# Editing an antibody Fv against a response regulatory domain

The target was a response regulatory domain-containing protein from Alphaproteobacteria.

Target sequence: MNRRSPLADKRILVVEDEYFIARDLERMLRAADAIVVGPVATLEQGLTLAETQPIDAAVLDVNLAGERAFEIADRLSARDVPWTFLTGYDEWALPAAYRSASIVAKPFQADRIIRAIHALMPDKGRA

Starting Fv, numbered sequentially along each chain: VH: QVQLVQSGAEVKKPGASVKVSCKAFGYTFTSFFIHWVRQAPGQGLEWVGWINTNNGDTNYAQKFQGRVTMTRDTSISTAYMELSRLRSDDTAVYYCARSWTAPPFFTIWGQGTMVTVSS VL: DIQMTQSPSSVSASVGDRVTIACRASESVERYLNWYQQRPGKAPQLLIYAASNLYSGVPSRFSGSGSGTDFTLTINSLQPEDFATYYCQQINSDPLTFGGGTKLEIK

The two are predicted to dock like this:
Amino acid sequence: MNRRSPLADKRILVVEDEYFIARDLERMLRAADAIVVGPVATLEQGLTLAETQPIDAAVLDVNLAGERAFEIADRLSARDVPWTFLTGYDEWALPAAYRSASIVAKPFQADRIIRAIHALMPDKGRA
Amino acid sequence: QVQLVQSGAEVKKPGASVKVSCKAFGYTFTSFFIHWVRQAPGQGLEWVGWINTNNGDTNYAQKFQGRVTMTRDTSISTAYMELSRLRSDDTAVYYCARSWTAPPFFTIWGQGTMVTVSS
Amino acid sequence: DIQMTQSPSSVSASVGDRVTIACRASESVERYLNWYQQRPGKAPQLLIYAASNLYSGVPSRFSGSGSGTDFTLTINSLQPEDFATYYCQQINSDPLTFGGGTKLEIK
């Protein structure tokens, strides 16, 4: 289908502990023809999926019920899987190791998150 | 397969410049940083700097500032490192390595390019 | 710049031995420390990322531990292919500095 969304058939991991945000992310991604992995709400669940599932990209809430998503991000990076953080308005500076990380601020619209994920995968592979 | 392929060995005189290339295969070049690391004969590893292959931004270790220039050509998935005003202690194998933007885990390395600086 | 000190600079060991290599940072790098293996004439290869995580395809006889300033790489039951030089690297801040290396030689 030559008019499919840029995320068509891409497997997108969602790690987000806020029920309504997770539901909205799932809806937005499904509307873009993506395959949603998760959503999951905890660090442990996110680590399991990041290690075991085929994933094309991930969306990670920085703060998961008082824990930080950094270990999930590390596992994804080690697998060469792109990801972006979701951050709240009152989030502070990330550790220096993440100074170049992709960030999407909450609140966000579908257009913004779909573009952010697509930007992480600007090429369909190598020539 | 994912790989980085570097240009061949160079022999230079003191005061000259060298430009080493690093061509990427099997992955989206602009989604990862390229780092340059050198290793003098019998010595350890020394980080030279990185280039953001997407936008061309760079950061260099202070000891190379003013002598190193890192560039890329996204149309051919190739990164370059140019080192000027060469000295004999610049003799080393120069590696390129790929990392995700954060954290910088060097998951793929080029084969290395020997640069010899001698009179 | 964060300075990384590795010890020992070399170690001789036999197949089957347990080998431990230490790495110390001049200031805290939290858990942001990698370990690399470099075989003679080859480029380095990632072994351990973020202090304690095995990179894909790395045998389970390798393990990493530590945080802050003190880190350890352990090889349980040394194999002939482990004969190489090992480097730690802090990735907490630029410049991304390496330890001086530990050469592992067969006895």

All structures and binding effects described here were predicted by computation, and none was measured experimentally.

## Trial 1: heavy-chain T30V and A102L, light-chain Y49W

Together, these edits were predicted to diminish binding sharply and were discarded. Heavy-chain A102 had hydrogen-bonded through its backbone to target S77 and nestled against Y98 and A101. Light-chain Y49 had rested on target D74, R75 and A78, while heavy-chain T30 had no stable partner. The variant could not be placed reliably. Larger side chains may have crowded the interface, but no single edit could be blamed.

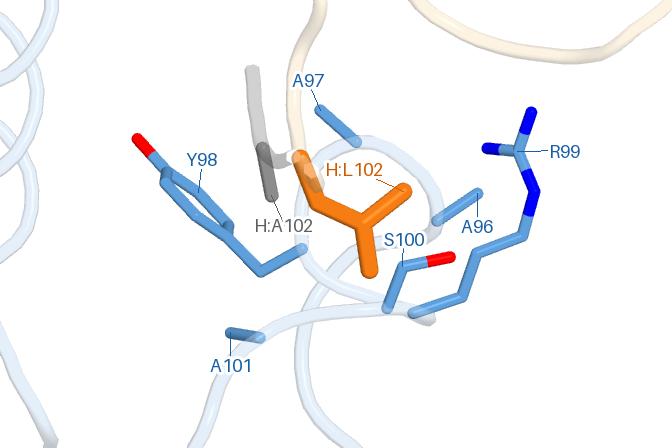
Heavy-chain A102L, overlaid on the earlier pose, with the old side chain gray, the new one orange and target A96 to A101 blue. In every panel, a dashed line is a polar contact in that particular model; the description keeps to bonds found in a majority of the models.

## Trial 2: light-chain L96P

The modelled interface deteriorated severely with L96P, and the parent sequence was retained. The leucine had only grazed target R99, yet the variant had no dependable binding pose. Proline restricts the backbone, so it may have distorted CDR-L3.

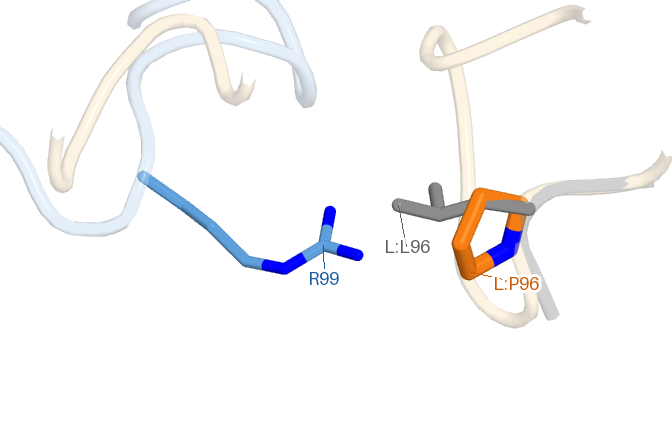
Light-chain L96P beside target R99.

## Trial 3: light-chain N92M

N92M was predicted to be deleterious and was dropped. The CDR-L3 asparagine had brushed target A96, A97 and R99, whereas methionine formed a hydrogen bond between its backbone and that of target A97. This apparent gain did not explain the result.

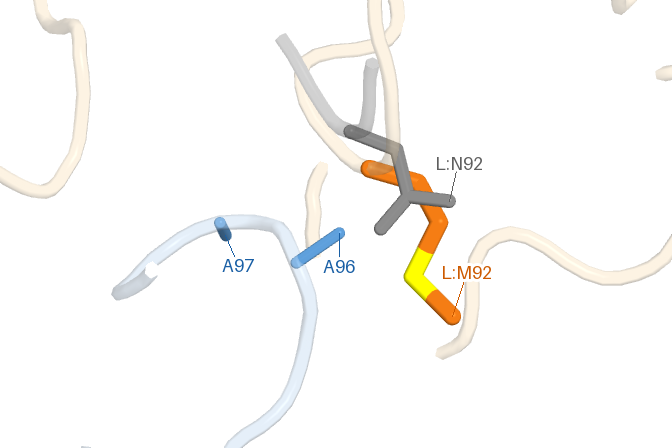
Light-chain N92M with target A96 and A97.

## Trial 4: heavy-chain W100R

W100R was predicted to boost binding greatly and entered the parent sequence. In CDR-H3, arginine preserved the tryptophan's packing against target S77 and P82 and also reached D80. A positive charge near that aspartate probably helped, although no salt bridge between them appeared in this model.

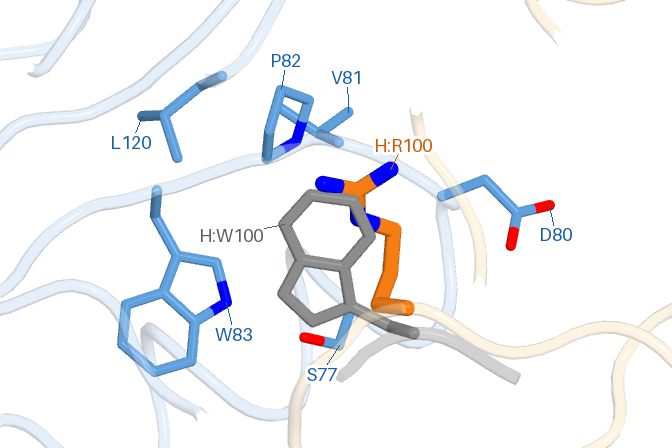
Heavy-chain W100R among target S77, D80, V81, P82, W83 and L120.

## Trial 5: light-chain D94A

The D94A variant was expected to be a much weaker binder and was set aside. The CDR-L3 aspartate had formed a salt bridge with target R99, while alanine made no lasting contact. In this parent sequence, the charge pair appeared to matter.

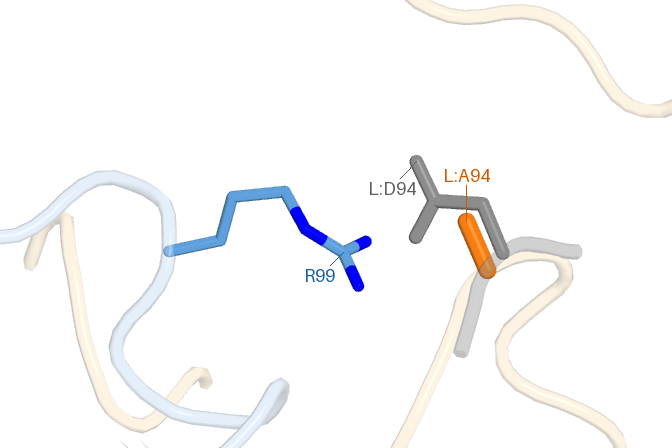
Light-chain D94A with target R99.

## Trial 6: light-chain R31Y

R31Y was predicted to be neutral and was not adopted. The CDR-L1 arginine had made a salt bridge with target D74 and a hydrogen bond to Y98. Tyrosine replaced neither, suggesting that these contacts contributed little net benefit.

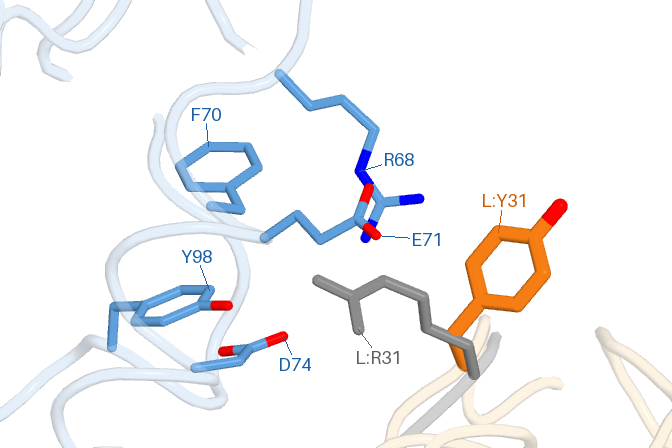
Light-chain R31Y with target R68, F70, E71, D74 and Y98.

## Trial 7: light-chain D94L

Predicted binding fell steeply with D94L, so the parent sequence stood. Leucine lay against target R99 but could not form the aspartate's salt bridge. Nonpolar contact seemed a poor substitute for charge in this background.

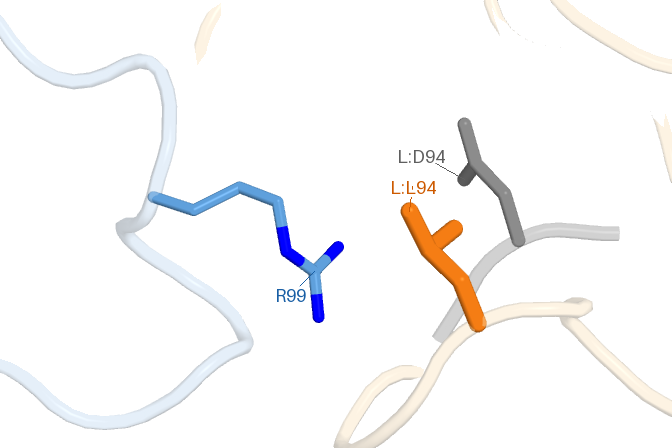
Light-chain D94L next to target R99.

## Trial 8: heavy-chain P103D

P103D was predicted to be strongly deleterious and was rejected. The CDR-H3 proline had leaned on target Y98, and the variant yielded no trustworthy pose. Aspartate may have loosened the loop while putting a charge where a nonpolar ring had fitted.

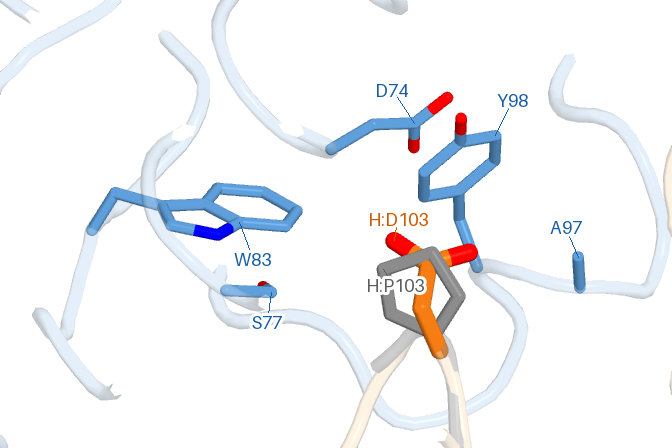
Heavy-chain P103D, overlaid on the earlier pose, with target D74, S77, W83, A97 and Y98.

## Trial 9: heavy-chain F32Y and T101P, light-chain D94A

The modelled interface improved with these edits, and all three joined the parent sequence. In CDR-H1, heavy-chain Y32 kept the phenylalanine's packing against target D80 and added a hydrogen bond to it. Heavy-chain P101 lay against target S100, as threonine had, and may have stiffened CDR-H3.

Light-chain A94 again gave up the salt bridge to target R99, and heavy-chain R100 and T107 lost their contacts with target D80. Because D94A alone had been costly, the heavy-chain pair apparently compensated for that bridge or made it unnecessary, though neither edit could be credited individually.

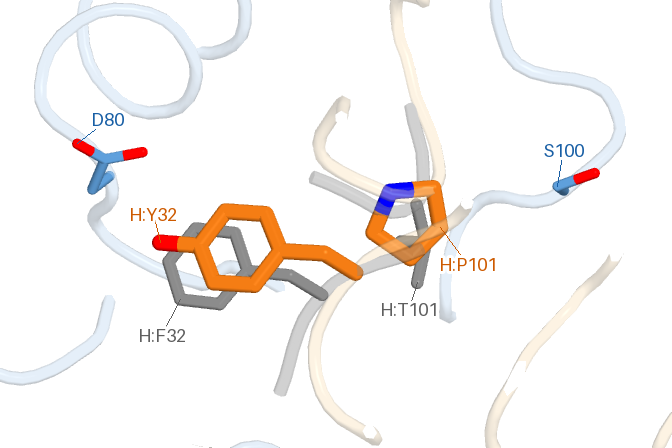
Heavy-chain F32Y and T101P with target D80 and S100.

## Trial 10: light-chain P95S

P95S was predicted to be beneficial and was carried forward. Neither residue held a contact with the target. Elsewhere, however, heavy-chain A102 gained packing against target W83, and heavy-chain P104 and light-chain I91 both met target A97. A more flexible CDR-L3 may have let the loops settle closer.

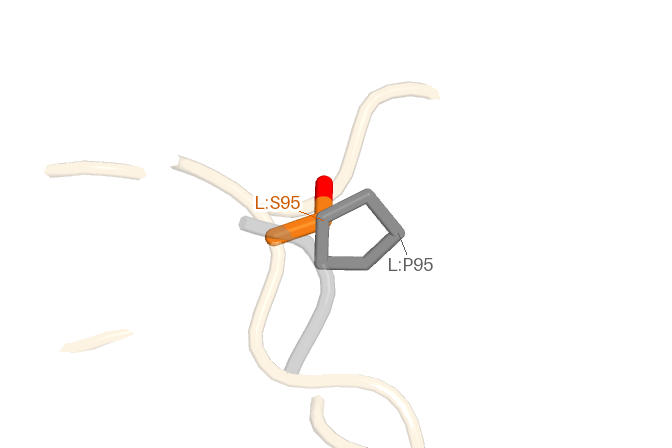
Light-chain P95S, with no target residue near enough to be drawn.

## Trial 11: light-chain A94D

Restoring aspartate with A94D left predicted binding essentially unchanged, and alanine stayed. The salt bridge to target R99 returned where alanine had made only glancing contact. Its value therefore seemed to depend on context, perhaps because the edits adopted in trials 9 and 10 now secured the pose.

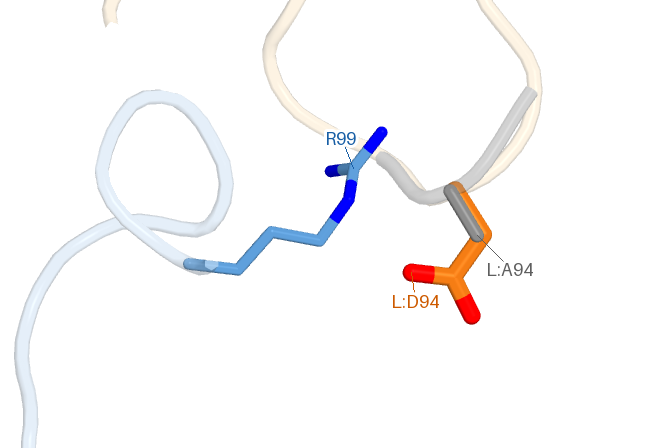
Light-chain A94D beside target R99.

## Trial 12: heavy-chain Y27W, light-chain N53E and N92F

This combination was predicted to be neutral and was not kept. In CDR-L2, light-chain E53 exchanged a hydrogen bond to target R75 for a salt bridge, but also approached the negatively charged target E71, so attraction and repulsion may have cancelled. Heavy-chain W27 lost a faint contact with target R126, and light-chain F92 merely skimmed target A96.

Heavy-chain R100 gained a salt bridge to target D80, while light-chain R31 lost its bridge to target D74. Light-chain Y49 switched from packing to hydrogen bonding with target R75, and light-chain I91 left target A97.

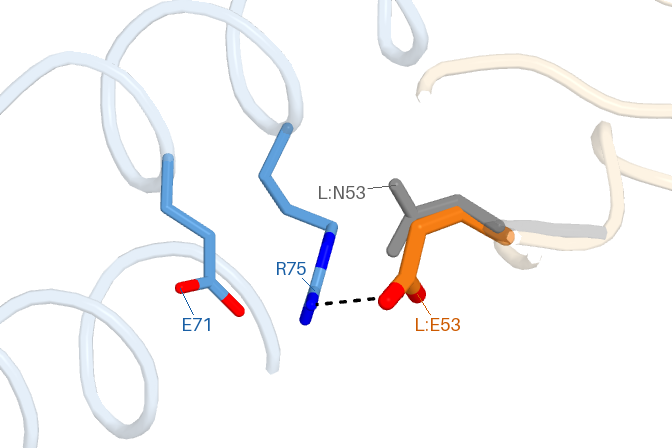
Light-chain N53E with target E71 and R75.

## Trial 13: heavy-chain G26H

G26H had no appreciable effect on predicted binding, and glycine remained. This CDR-H1 position had only brushed target A127, and histidine found no regular partner, consistent with a peripheral site.

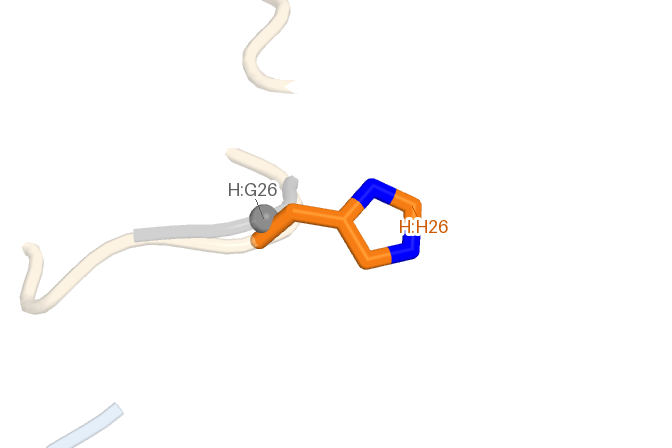
Heavy-chain G26H, with no target residue within drawing range.

## Trial 14: heavy-chain Y32T and F33H, light-chain N92I

The resulting Fv was expected to be a weaker binder and was discarded. Heavy-chain T32 lost the tyrosine's hydrogen bond and close packing with target D80, and heavy-chain H33 scarcely reached target S100, where phenylalanine had rested. Light-chain I92 remained marginal near target A96 and A97.

The packing gained in trial 10 also disappeared, although heavy-chain R98 and R100 engaged target D80 more closely. Reduced aromatic contact from CDR-H1 was a plausible cause, but the edits were not separated.

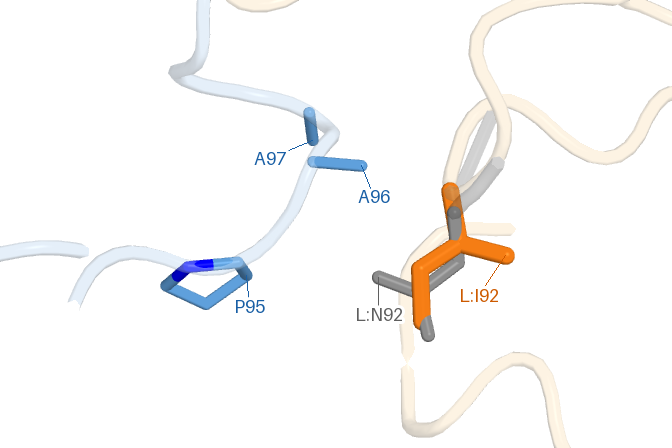
Light-chain N92I with target P95, A96 and A97.

## Trial 15: heavy-chain G26A and R98G, light-chain Y55D

These edits were predicted to diminish binding and were not retained. Heavy-chain R98G removed a CDR-H3 salt bridge to target D80, and a new bridge from heavy-chain R100 apparently did not compensate. Heavy-chain A26 had no stable contact, while light-chain D55 grazed target A78 as tyrosine had. Losing the arginine was the likeliest explanation, though it was not tested alone.

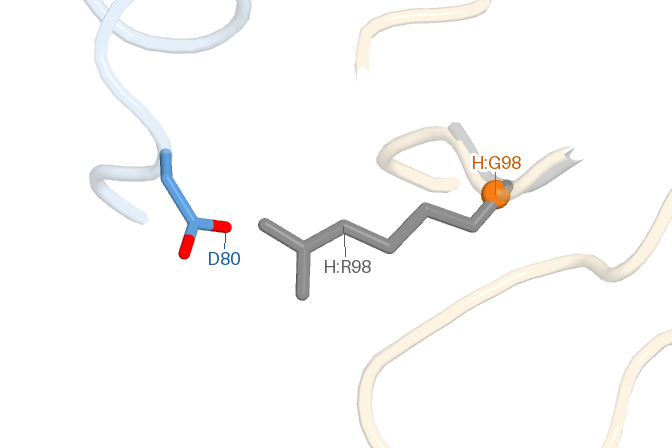
Heavy-chain R98G with target D80.

## Trial 16: heavy-chain Y32H, light-chain Y32L and S93L

The modelled interface fared about equally well with these edits, so the parent sequence was unchanged. Heavy-chain H32 preserved the hydrogen bond to target D80 without the packing, and heavy-chain R100 gained a salt bridge there and contact with target V81. Light-chain L32 still covered target A97 and Y98 but no longer P95. Light-chain L93, like serine, hardly met target A96, and light-chain I91 lost target A97. Retaining the central contacts may have made the replacements tolerable.

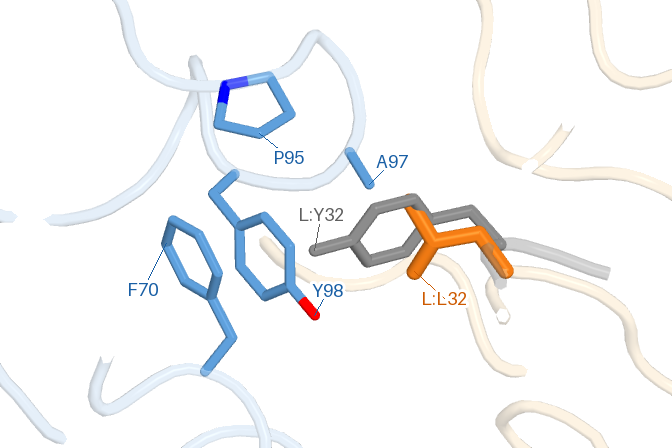
Light-chain Y32L among target F70, P95, A97 and Y98.

## The resulting design

The best design came from trial 10 and carried heavy-chain F32Y, W100R and T101P with light-chain D94A and P95S. It was expected to be a much stronger binder than the starting Fv, and its interface was modelled with confidence.

Final sequence: VH: QVQLVQSGAEVKKPGASVKVSCKAFGYTFTSYFIHWVRQAPGQGLEWVGWINTNNGDTNYAQKFQGRVTMTRDTSISTAYMELSRLRSDDTAVYYCARSRPAPPFFTIWGQGTMVTVSS VL: DIQMTQSPSSVSASVGDRVTIACRASESVERYLNWYQQRPGKAPQLLIYAASNLYSGVPSRFSGSGSGTDFTLTINSLQPEDFATYYCQQINSASLTFGGGTKLEIK

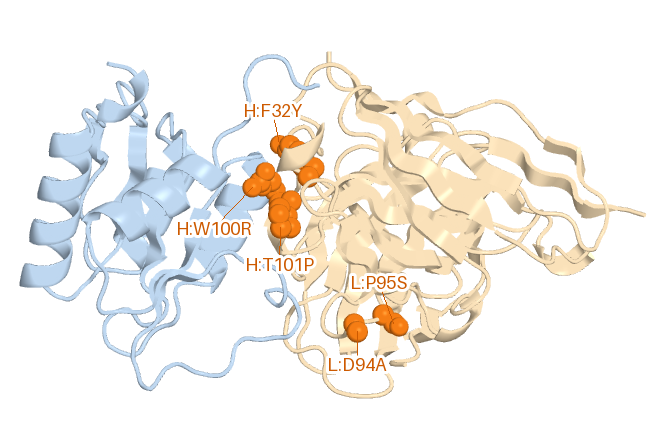
The final complex, with the target pale blue, the binder pale orange and side chains that differ from the start as orange spheres.

## What this target wants from a binder

The predictions favored positive charges and hydrogen-bond donors around target D80, supplied by heavy-chain R98, R100 and Y32. Of these, only R100 was supported by an isolated edit. They also favored a compact, nonpolar CDR-H3 tip, with heavy-chain P101, A102, P103, P104 and F105 covering the target surface around S77, W83, A97, Y98 and S100. Light-chain Y32 and Y49 supplied flanking packing, with leucine tolerated at the former in combination.

In CDR-L3, the predictions preferred serine over proline at light-chain position 95. An aspartate at light-chain position 94, facing target R99, mattered in the earlier background but became optional later. The results argued against heavy-chain P103D and light-chain L96P or N92M. Less directly, combined edits cautioned against enlarging heavy-chain A102 or light-chain Y49, removing heavy-chain R98, or shrinking heavy-chain Y32 and F33 together.